# Substitutions in a minibinder against a tail assembly chaperone

The target is a tail assembly chaperone from Streptomycetaceae.

Target sequence: MTTLDFANLKAEAERKHAGKGMPFIAKSGKKVRLRRIEALPGGDLKTVLALLDLVQSEKVSNEKRIDAMSALLVAVASDKKAMRESVDALPLEQAMVVVERWMEGAAPGEASA

Starting binder sequence: MSEAAREALARLRREVEAEADRLAEEGDPDELNVVYGLYVVEAEKAFAPIAEEFPDDDAVFEELERIKQAGVDELDRLLREKYRRLHN

In silico complex, binder last:
């Protein structure tokens, strides 16, 4: 390929990341995928990185860190509406379990062989 | 999208713009990602009741995402202008 083509690059990225990410069954029963960081478009990536920095900041209250965890789950979700409904219904401890599991899957994970 | 949804979104947009202005004024320009994260957190909290009120309206959810992204871009612009004025 002598010229890079945005549409081809985008389609290749979508194909590469299809079926990846953490599956989650929403409150509605709908299947949601919590996408990996490398699968996010640049605008979503900026939001996710900002929320991760907020979660780790020593300059914000625990309440803001908790709110950032909830916003993070929505930002990575394939279906943001379904994810908001679920996160709003979860107590803190259970929402943290989801974040921890997503982060484990977002770490250097084994590519499928 | 209903008239009620349009009115709610218009009110939300004004509130979110005011929050972006506040964060641009008060935010630490040396911690830009923290300031952006605070904006996103407040936007999502303000979005929740609207998302619950209009759960079957996909246009509402699309507009919520547009409002969130536009606010991040506006906040970035305001913080850049603040930094330039403070440091020539």
């Amino acid at each position: 390929m002598t010229t890079l083509d945005f549409a081809n690059l985008k389609a290749e990225a979508e194909r590469k990341h299809a079926g990846k990410g953490m599956p989650f069954i929403a409150k509605s029963g709908k299947k949601v995928r919590l996408r990996r960081i490398e699968a996010l478009p640049g605008g979503d990536l900026k939001t996710v990185l900002a929320l991760l920095d907020l979660v780790q900041s020593e300059k914000v209250s625990n309440e803001k860190r908790i709110d950032a965890m909830s916003a993070l789950l929505v930002a990575v979700a394939s279906d943001k509406k379904a994810m908001r409904e679920s996160v709003d219904a979860l107590p803190l401890e259970q929402a943290m379990v989801v974040v921890e599991r997503w982060m484990e899957g977002a770490a250097p994970g084994e590519a499928s062989a | 999208m209903s008239e009620a949804a349009r009115e709610a979104l218009a009110r939300l947009r004004r509130e979110v713009e005011a929050e972006a202005d506040r964060l641009a004024e008060e935010g630490d320009p040396d911690e830009l990602n923290v300031v952006y994260g605070l904006y996103v957190v407040e936007a999502e909290k303000a979005f929740a009741p609207i998302a619950e009120e209009f759960p079957d309206d996909d246009a509402v959810f699309e507009e919520l995402e547009r409002i969130k992204q536009a606010g991040v871009d506006e906040l970035d612009r305001l913080l850049r202008e603040k930094y330039r004025r403070l440091h020539n």

All structures and effects on binding described here are computed predictions, not laboratory measurements.

## 1. Q69H

Q: In the starting binder, our first baseline, Q69 on helix 3 grazes target G43 and T47. Does Q69H help or hurt?

A: It helps predicted binding, and the mutant becomes the baseline. Histidine rests against target G43 and hydrogen-bonds to D44, which probably explains the gain. Binder D73 also forms a salt bridge to target K46, while binder Y36 loses its contact there.

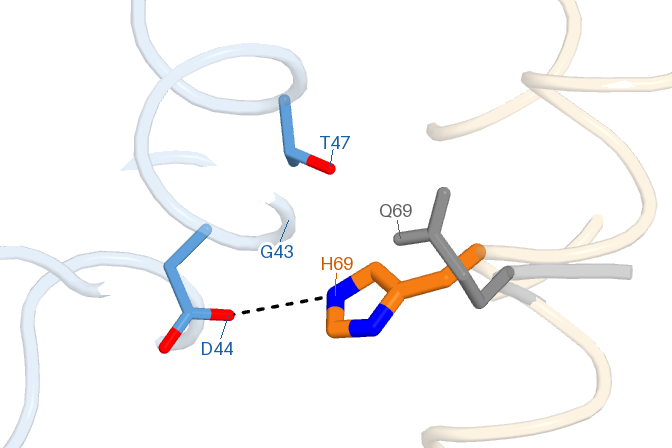
Q69H beside target G43, D44 and T47, with the old side chain gray, the new one orange and target residues blue. Dashes in these pictures mark polar contacts in a single prediction; some don't hold up in repeat predictions, and the text doesn't count them.

## 2. A10E

Q: Binder A10, on helix 1, makes no lasting target contact. With A10E, is binding tightened or loosened?

A: Neither, in the prediction, so alanine stays. Glutamate finds no partner either, suggesting that its charge lies too far from the target to matter.

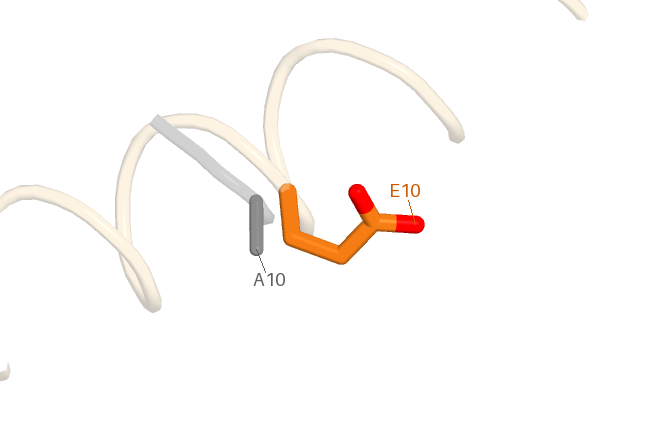
A10E, with no target residue near enough to draw.

## 3. H69T

Q: Binder H69 lies against target G43 and hydrogen-bonds to D44. Could you tell me whether H69T improves affinity?

A: No, predicted affinity drops. Threonine keeps no steady hold on the target. It can form hydrogen bonds, but is probably too short to do so here.

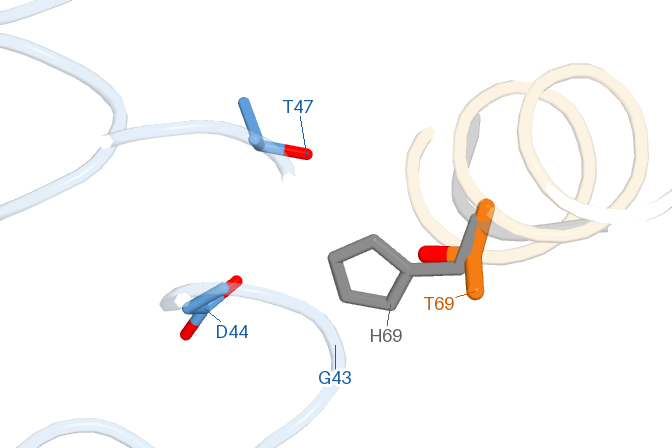
H69T with target G43, D44 and T47.

## 4. E44D

Q: Binder E44, on helix 2, touches target A71 and forms a salt bridge with R84. Does E44D help or hurt?

A: It hurts modelled binding. Aspartate keeps the bridge but loses A71, and binder D56 loses its bridge to target K81. With the charge unchanged, the shorter reach is the likely cause.

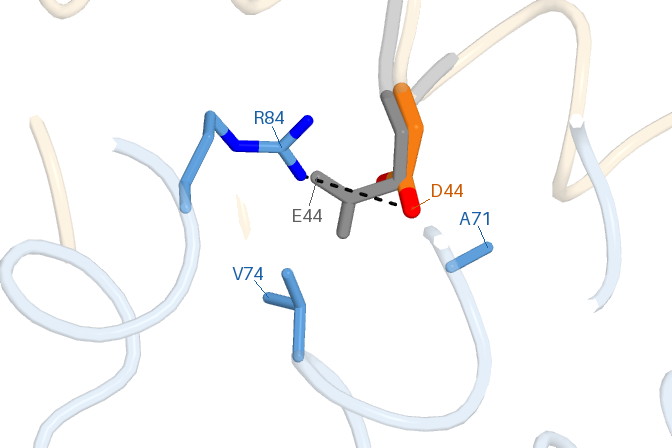
E44D with target A71, V74 and R84.

## 5. G37Y

Q: Binder G37, on helix 2, brushes target A50, L51 and L54. Does G37Y tighten or loosen binding?

A: It loosens predicted binding greatly, and the mutant cannot be placed reliably on the target. Glycine probably lets the helices approach closely, leaving no room for an aromatic ring.

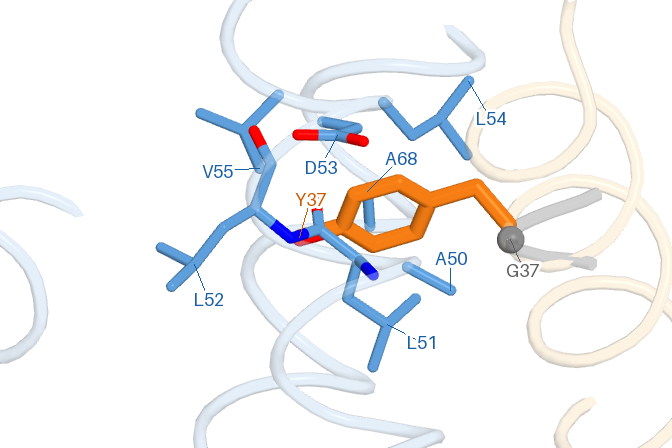
G37Y laid onto the baseline's pose, with target A50, L51, L52, D53, L54, V55 and A68.

## 6. F47Y

Q: Binder F47, on helix 2, just reaches target R84. Would you expect F47Y to improve affinity?

A: No, computed affinity falls. Tyrosine makes no lasting target contact, and binder D56 loses its bridge to target K81 while binder H69 stops resting on target G43. The added hydroxyl may unsettle the local packing.

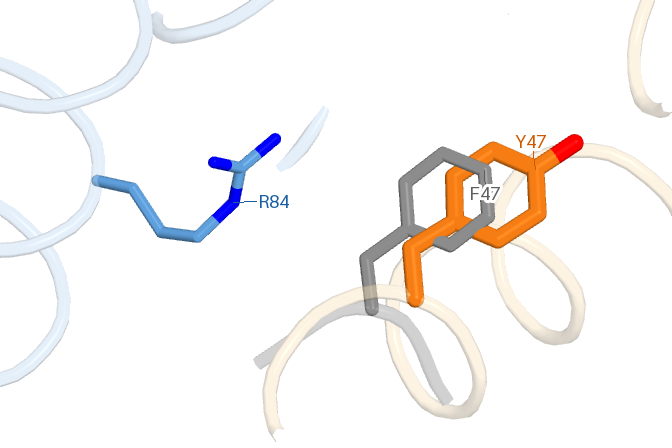
F47Y beside target R84.

## 7. E65D

Q: Binder E65, on helix 3, leans on target K80 and bridges to R84, but sits near the like charge of target D44. Does E65D help or hurt?

A: It is predicted to hurt. Aspartate, apparently too short, loses K80 and R84 while staying near D44. A new hydrogen bond from binder H69 to the backbone of target G43 does not appear to compensate.

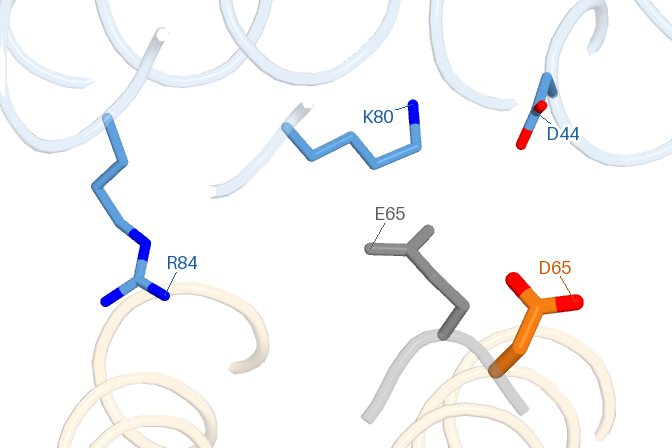
E65D with target D44, K80 and R84.

## 8. E65Q

Q: Binder E65 has the same target neighbours, D44, K80 and R84. With E65Q, which keeps the length but removes the charge, is binding tightened or loosened?

A: Loosened sharply, by prediction. Glutamine holds no steady contact. Binder P55 and D56 also let go of target K81, and binder N33 of target A50. Attraction to R84 seems to be worth much more than relief from D44.

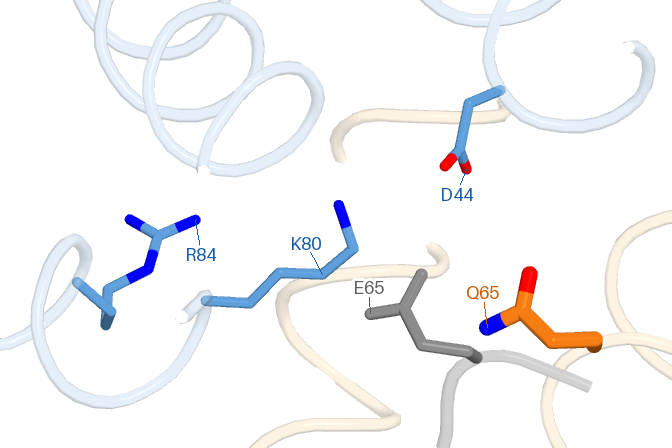
E65Q with target D44, K80 and R84.

## 9. L64F

Q: Binder L64, on helix 3, has no consistent target contact. Can you say whether L64F improves affinity?

A: Yes, predicted affinity improves greatly, and this mutant becomes the baseline. Phenylalanine only grazes target R84, binder V34 settles against target D53, and binder H69 loses its hydrogen bond to target D44. These changes hardly explain so large a gain; perhaps the ring steadies the binder's own helices.

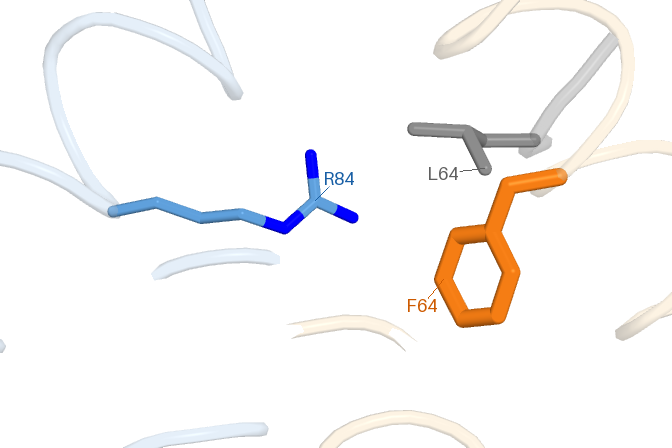
L64F beside target R84.

## 10. A48G

Q: Binder A48, on helix 2, has no steady partner on the target. Does A48G help or hurt?

A: Neither, as modelled, and alanine is kept. Glycine gains no contact, and although it tends to weaken helices, it seems tolerated here.

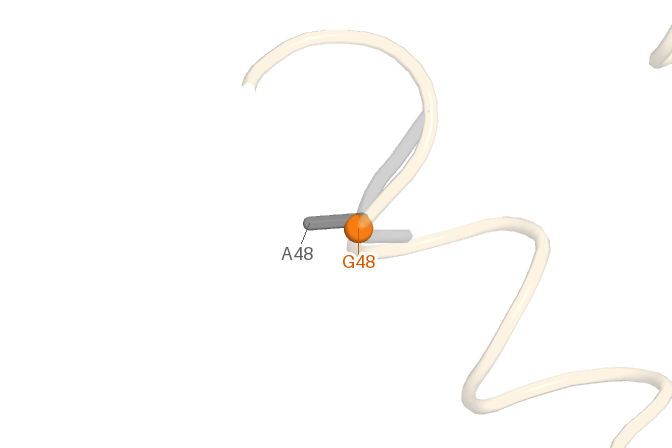
A48G, with no target residue close enough to show.

## 11. K68W

Q: Binder K68, on helix 3, sits near target R84, another positive charge. With K68W, is binding tightened or loosened?

A: Predicted binding is much looser. Tryptophan lies against target T47, and binder E31 and Y36 gain packing against target K59 and K46. However, binder N33, V34 and E65 come away from target A50, D53 and K80, respectively. The bulky ring may shift how the whole binder sits.

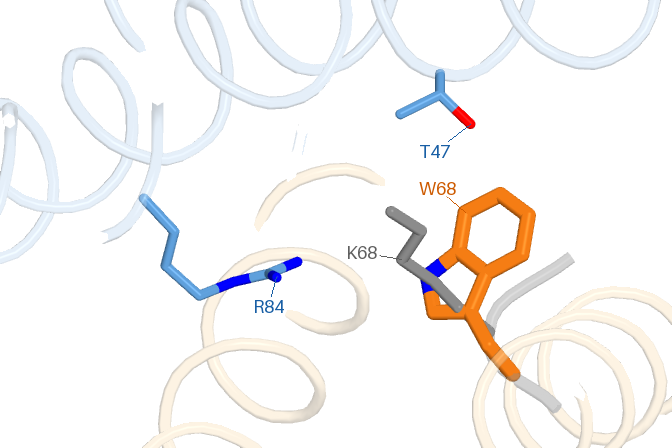
K68W with target T47 and R84.

## 12. H69N

Q: In this baseline, binder H69 rests against target G43. Could you tell me whether H69N improves affinity?

A: No, expected affinity drops. Asparagine merely skims target T47. Since glutamine and threonine also trail histidine, the ring's shape probably supplies something that polarity alone does not.

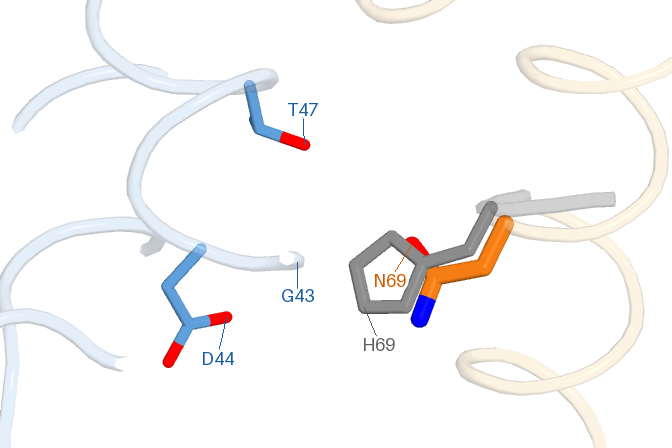
H69N with target G43, D44 and T47.

## 13. V41H

Q: Binder V41, on helix 2, nestles against target D67 and A68. Does V41H help or hurt?

A: It hurts predicted binding badly, and no dependable bound arrangement emerges. A larger, polar ring probably cannot fit the space that valine fills.

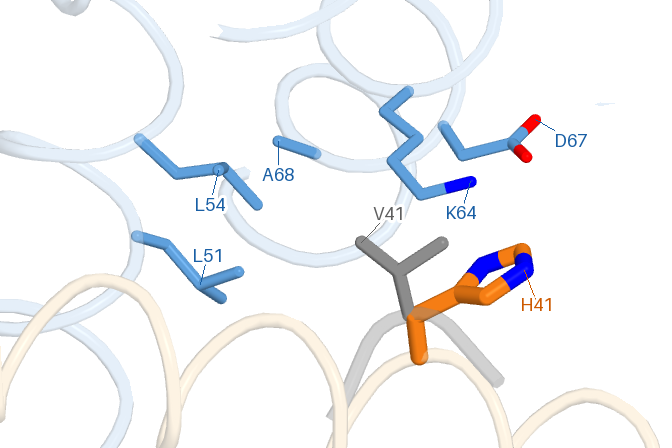
V41H with target L51, L54, K64, D67 and A68.

## 14. F61Y

Q: Binder F61, on helix 3, lies against target K81. Does F61Y tighten or loosen binding?

A: It loosens computed binding. Tyrosine still touches K81, so the contacts do not explain the loss. Partly burying its hydroxyl is one possible cost.

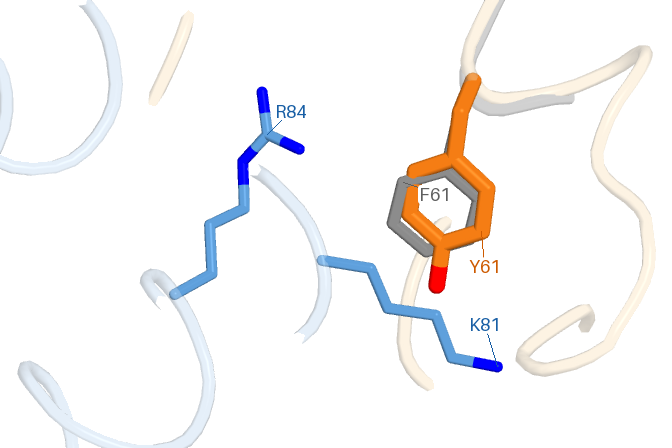
F61Y with target K81 and R84.

## 15. V34I

Q: Binder V34, on helix 2, touches target D53. Would you expect V34I to improve affinity?

A: No, predicted affinity is about steady, and valine stays. Isoleucine reaches target L54 as well as D53, and binder Y36 meets target K46. Additional contacts need not make a better design.

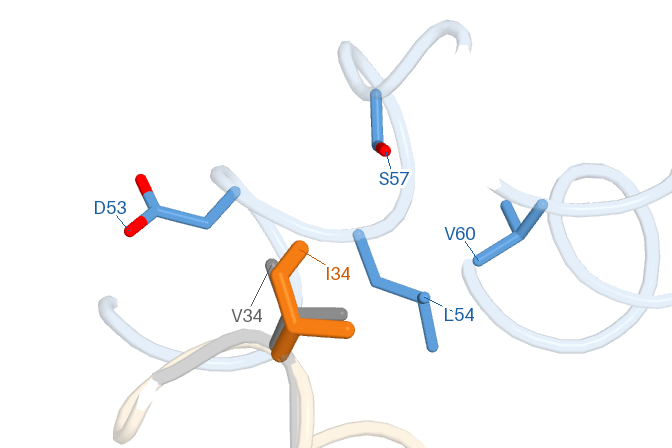
V34I with target D53, L54, S57 and V60.

## 16. Y36L

Q: Binder Y36, on helix 2, lightly touches target A50. Does Y36L help or hurt?

A: It helps modelled binding, giving a new baseline. Leucine also just brushes A50, but binder H69 regains its hydrogen bond to target D44, and binder D76 bridges to target K46. The smaller side chain may let helix 3 settle closer.

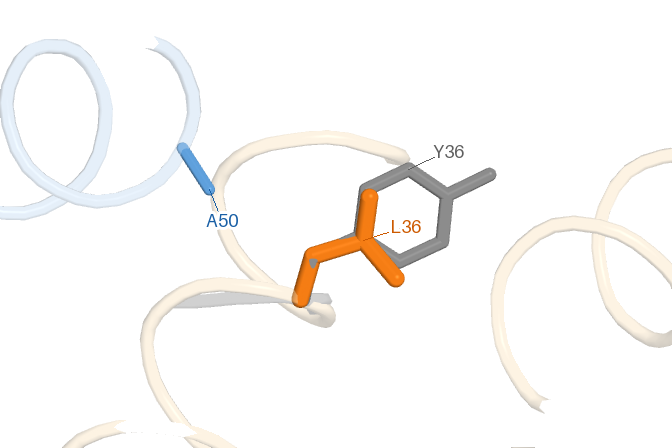
Y36L beside target A50.

## 17. E31Q

Q: Binder E31, in a loop, forms a salt bridge with target K59. With E31Q, is binding tightened or loosened?

A: Seemingly neither, in the prediction, so glutamate remains. Glutamine only grazes K59. A bridge between loops may be too mobile and exposed to water to contribute much.

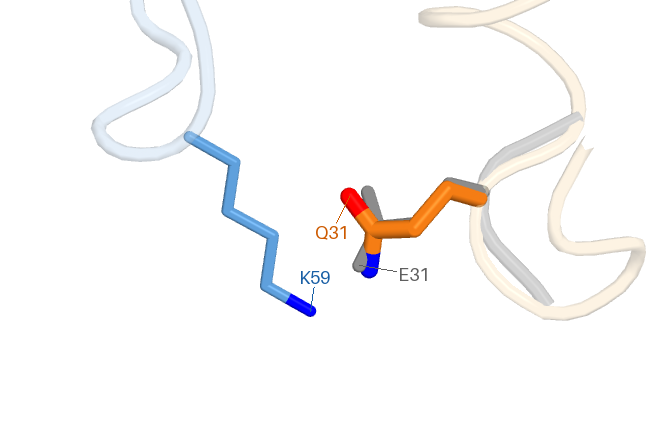
E31Q beside target K59.

## 18. E44W

Q: Binder E44 pairs with the positive charge of target R84. Can you say whether E44W improves affinity?

A: No, predicted affinity drops. Tryptophan presses against target V74 and R84. Binder D58 replaces D56 in bridging to target K81, binder F61 replaces E65 against target K80, and binder F64 loses its packing against target R84. The new packing apparently cannot repay the lost charge pair and this reshuffling.

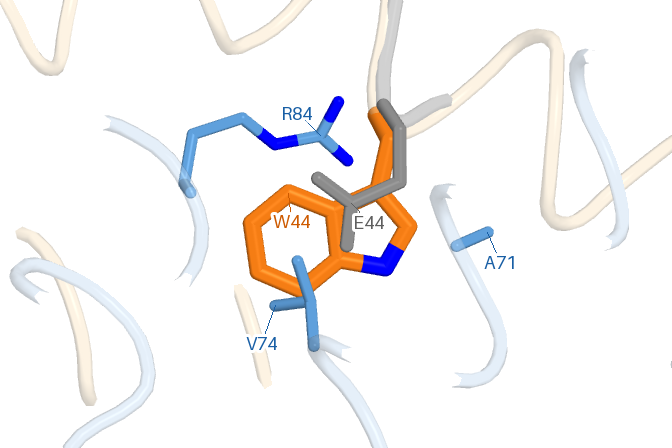
E44W with target A71, V74 and R84.

## 19. D76S

Q: Binder D76, on helix 3, forms a salt bridge with target K46. Does D76S help or hurt?

A: Neither, as computed, and the baseline stands. Serine has no lasting contact, and binder V72 also leaves K46. Binder D73 still pairs with that lysine, which may make D76 dispensable.

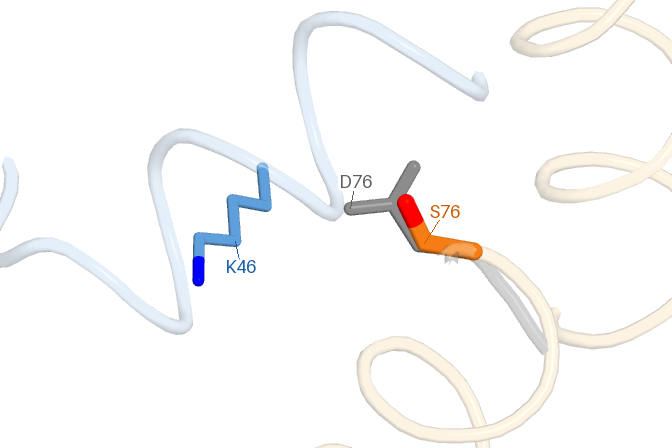
D76S beside target K46.

## What the target wants from a binder

The best design carries Y36L/L64F/Q69H and is predicted to bind far better than the start.

Final binder sequence: MSEAAREALARLRREVEAEADRLAEEGDPDELNVVLGLYVVEAEKAFAPIAEEFPDDDAVFEEFERIKHAGVDELDRLLREKYRRLHN

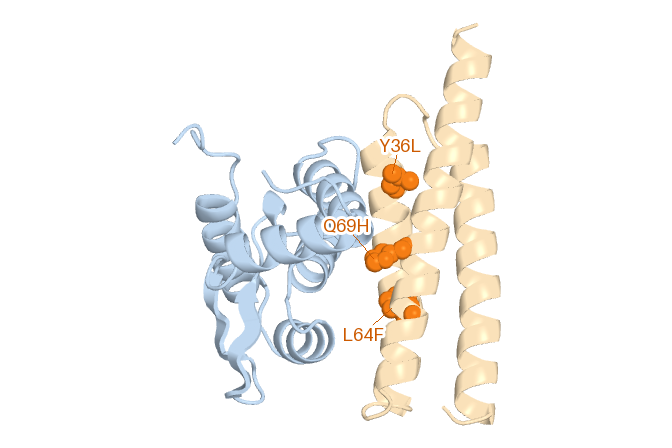
The final complex, with the target pale blue, the binder pale orange and the Y36L/L64F/Q69H side chains as orange spheres.

Along binder helix 2, the predictions favor a close fit: glycine at 37, compact valine at 41 and leucine over tyrosine at 36. Binder N33, L38, V40, E42 and K45 also line this interface, though no mutant tests them.

Around target K80, K81 and R84, they favor long acidic side chains and plain aromatic rings: glutamate at binder positions 44 and 65, and phenylalanine at 47, 61 and 64. Facing target G43 and D44, histidine is the best residue tried at binder position 69. The salt bridges from binder E31 and D76 each seem optional, and positions 10, 34 and 48 tolerate the substitutions tried.

The predictions argue against bulky rings at binder positions 37, 41, 44 and 68, shortening E44 or E65, neutralizing E65, and adding a hydroxyl to F47 or F61.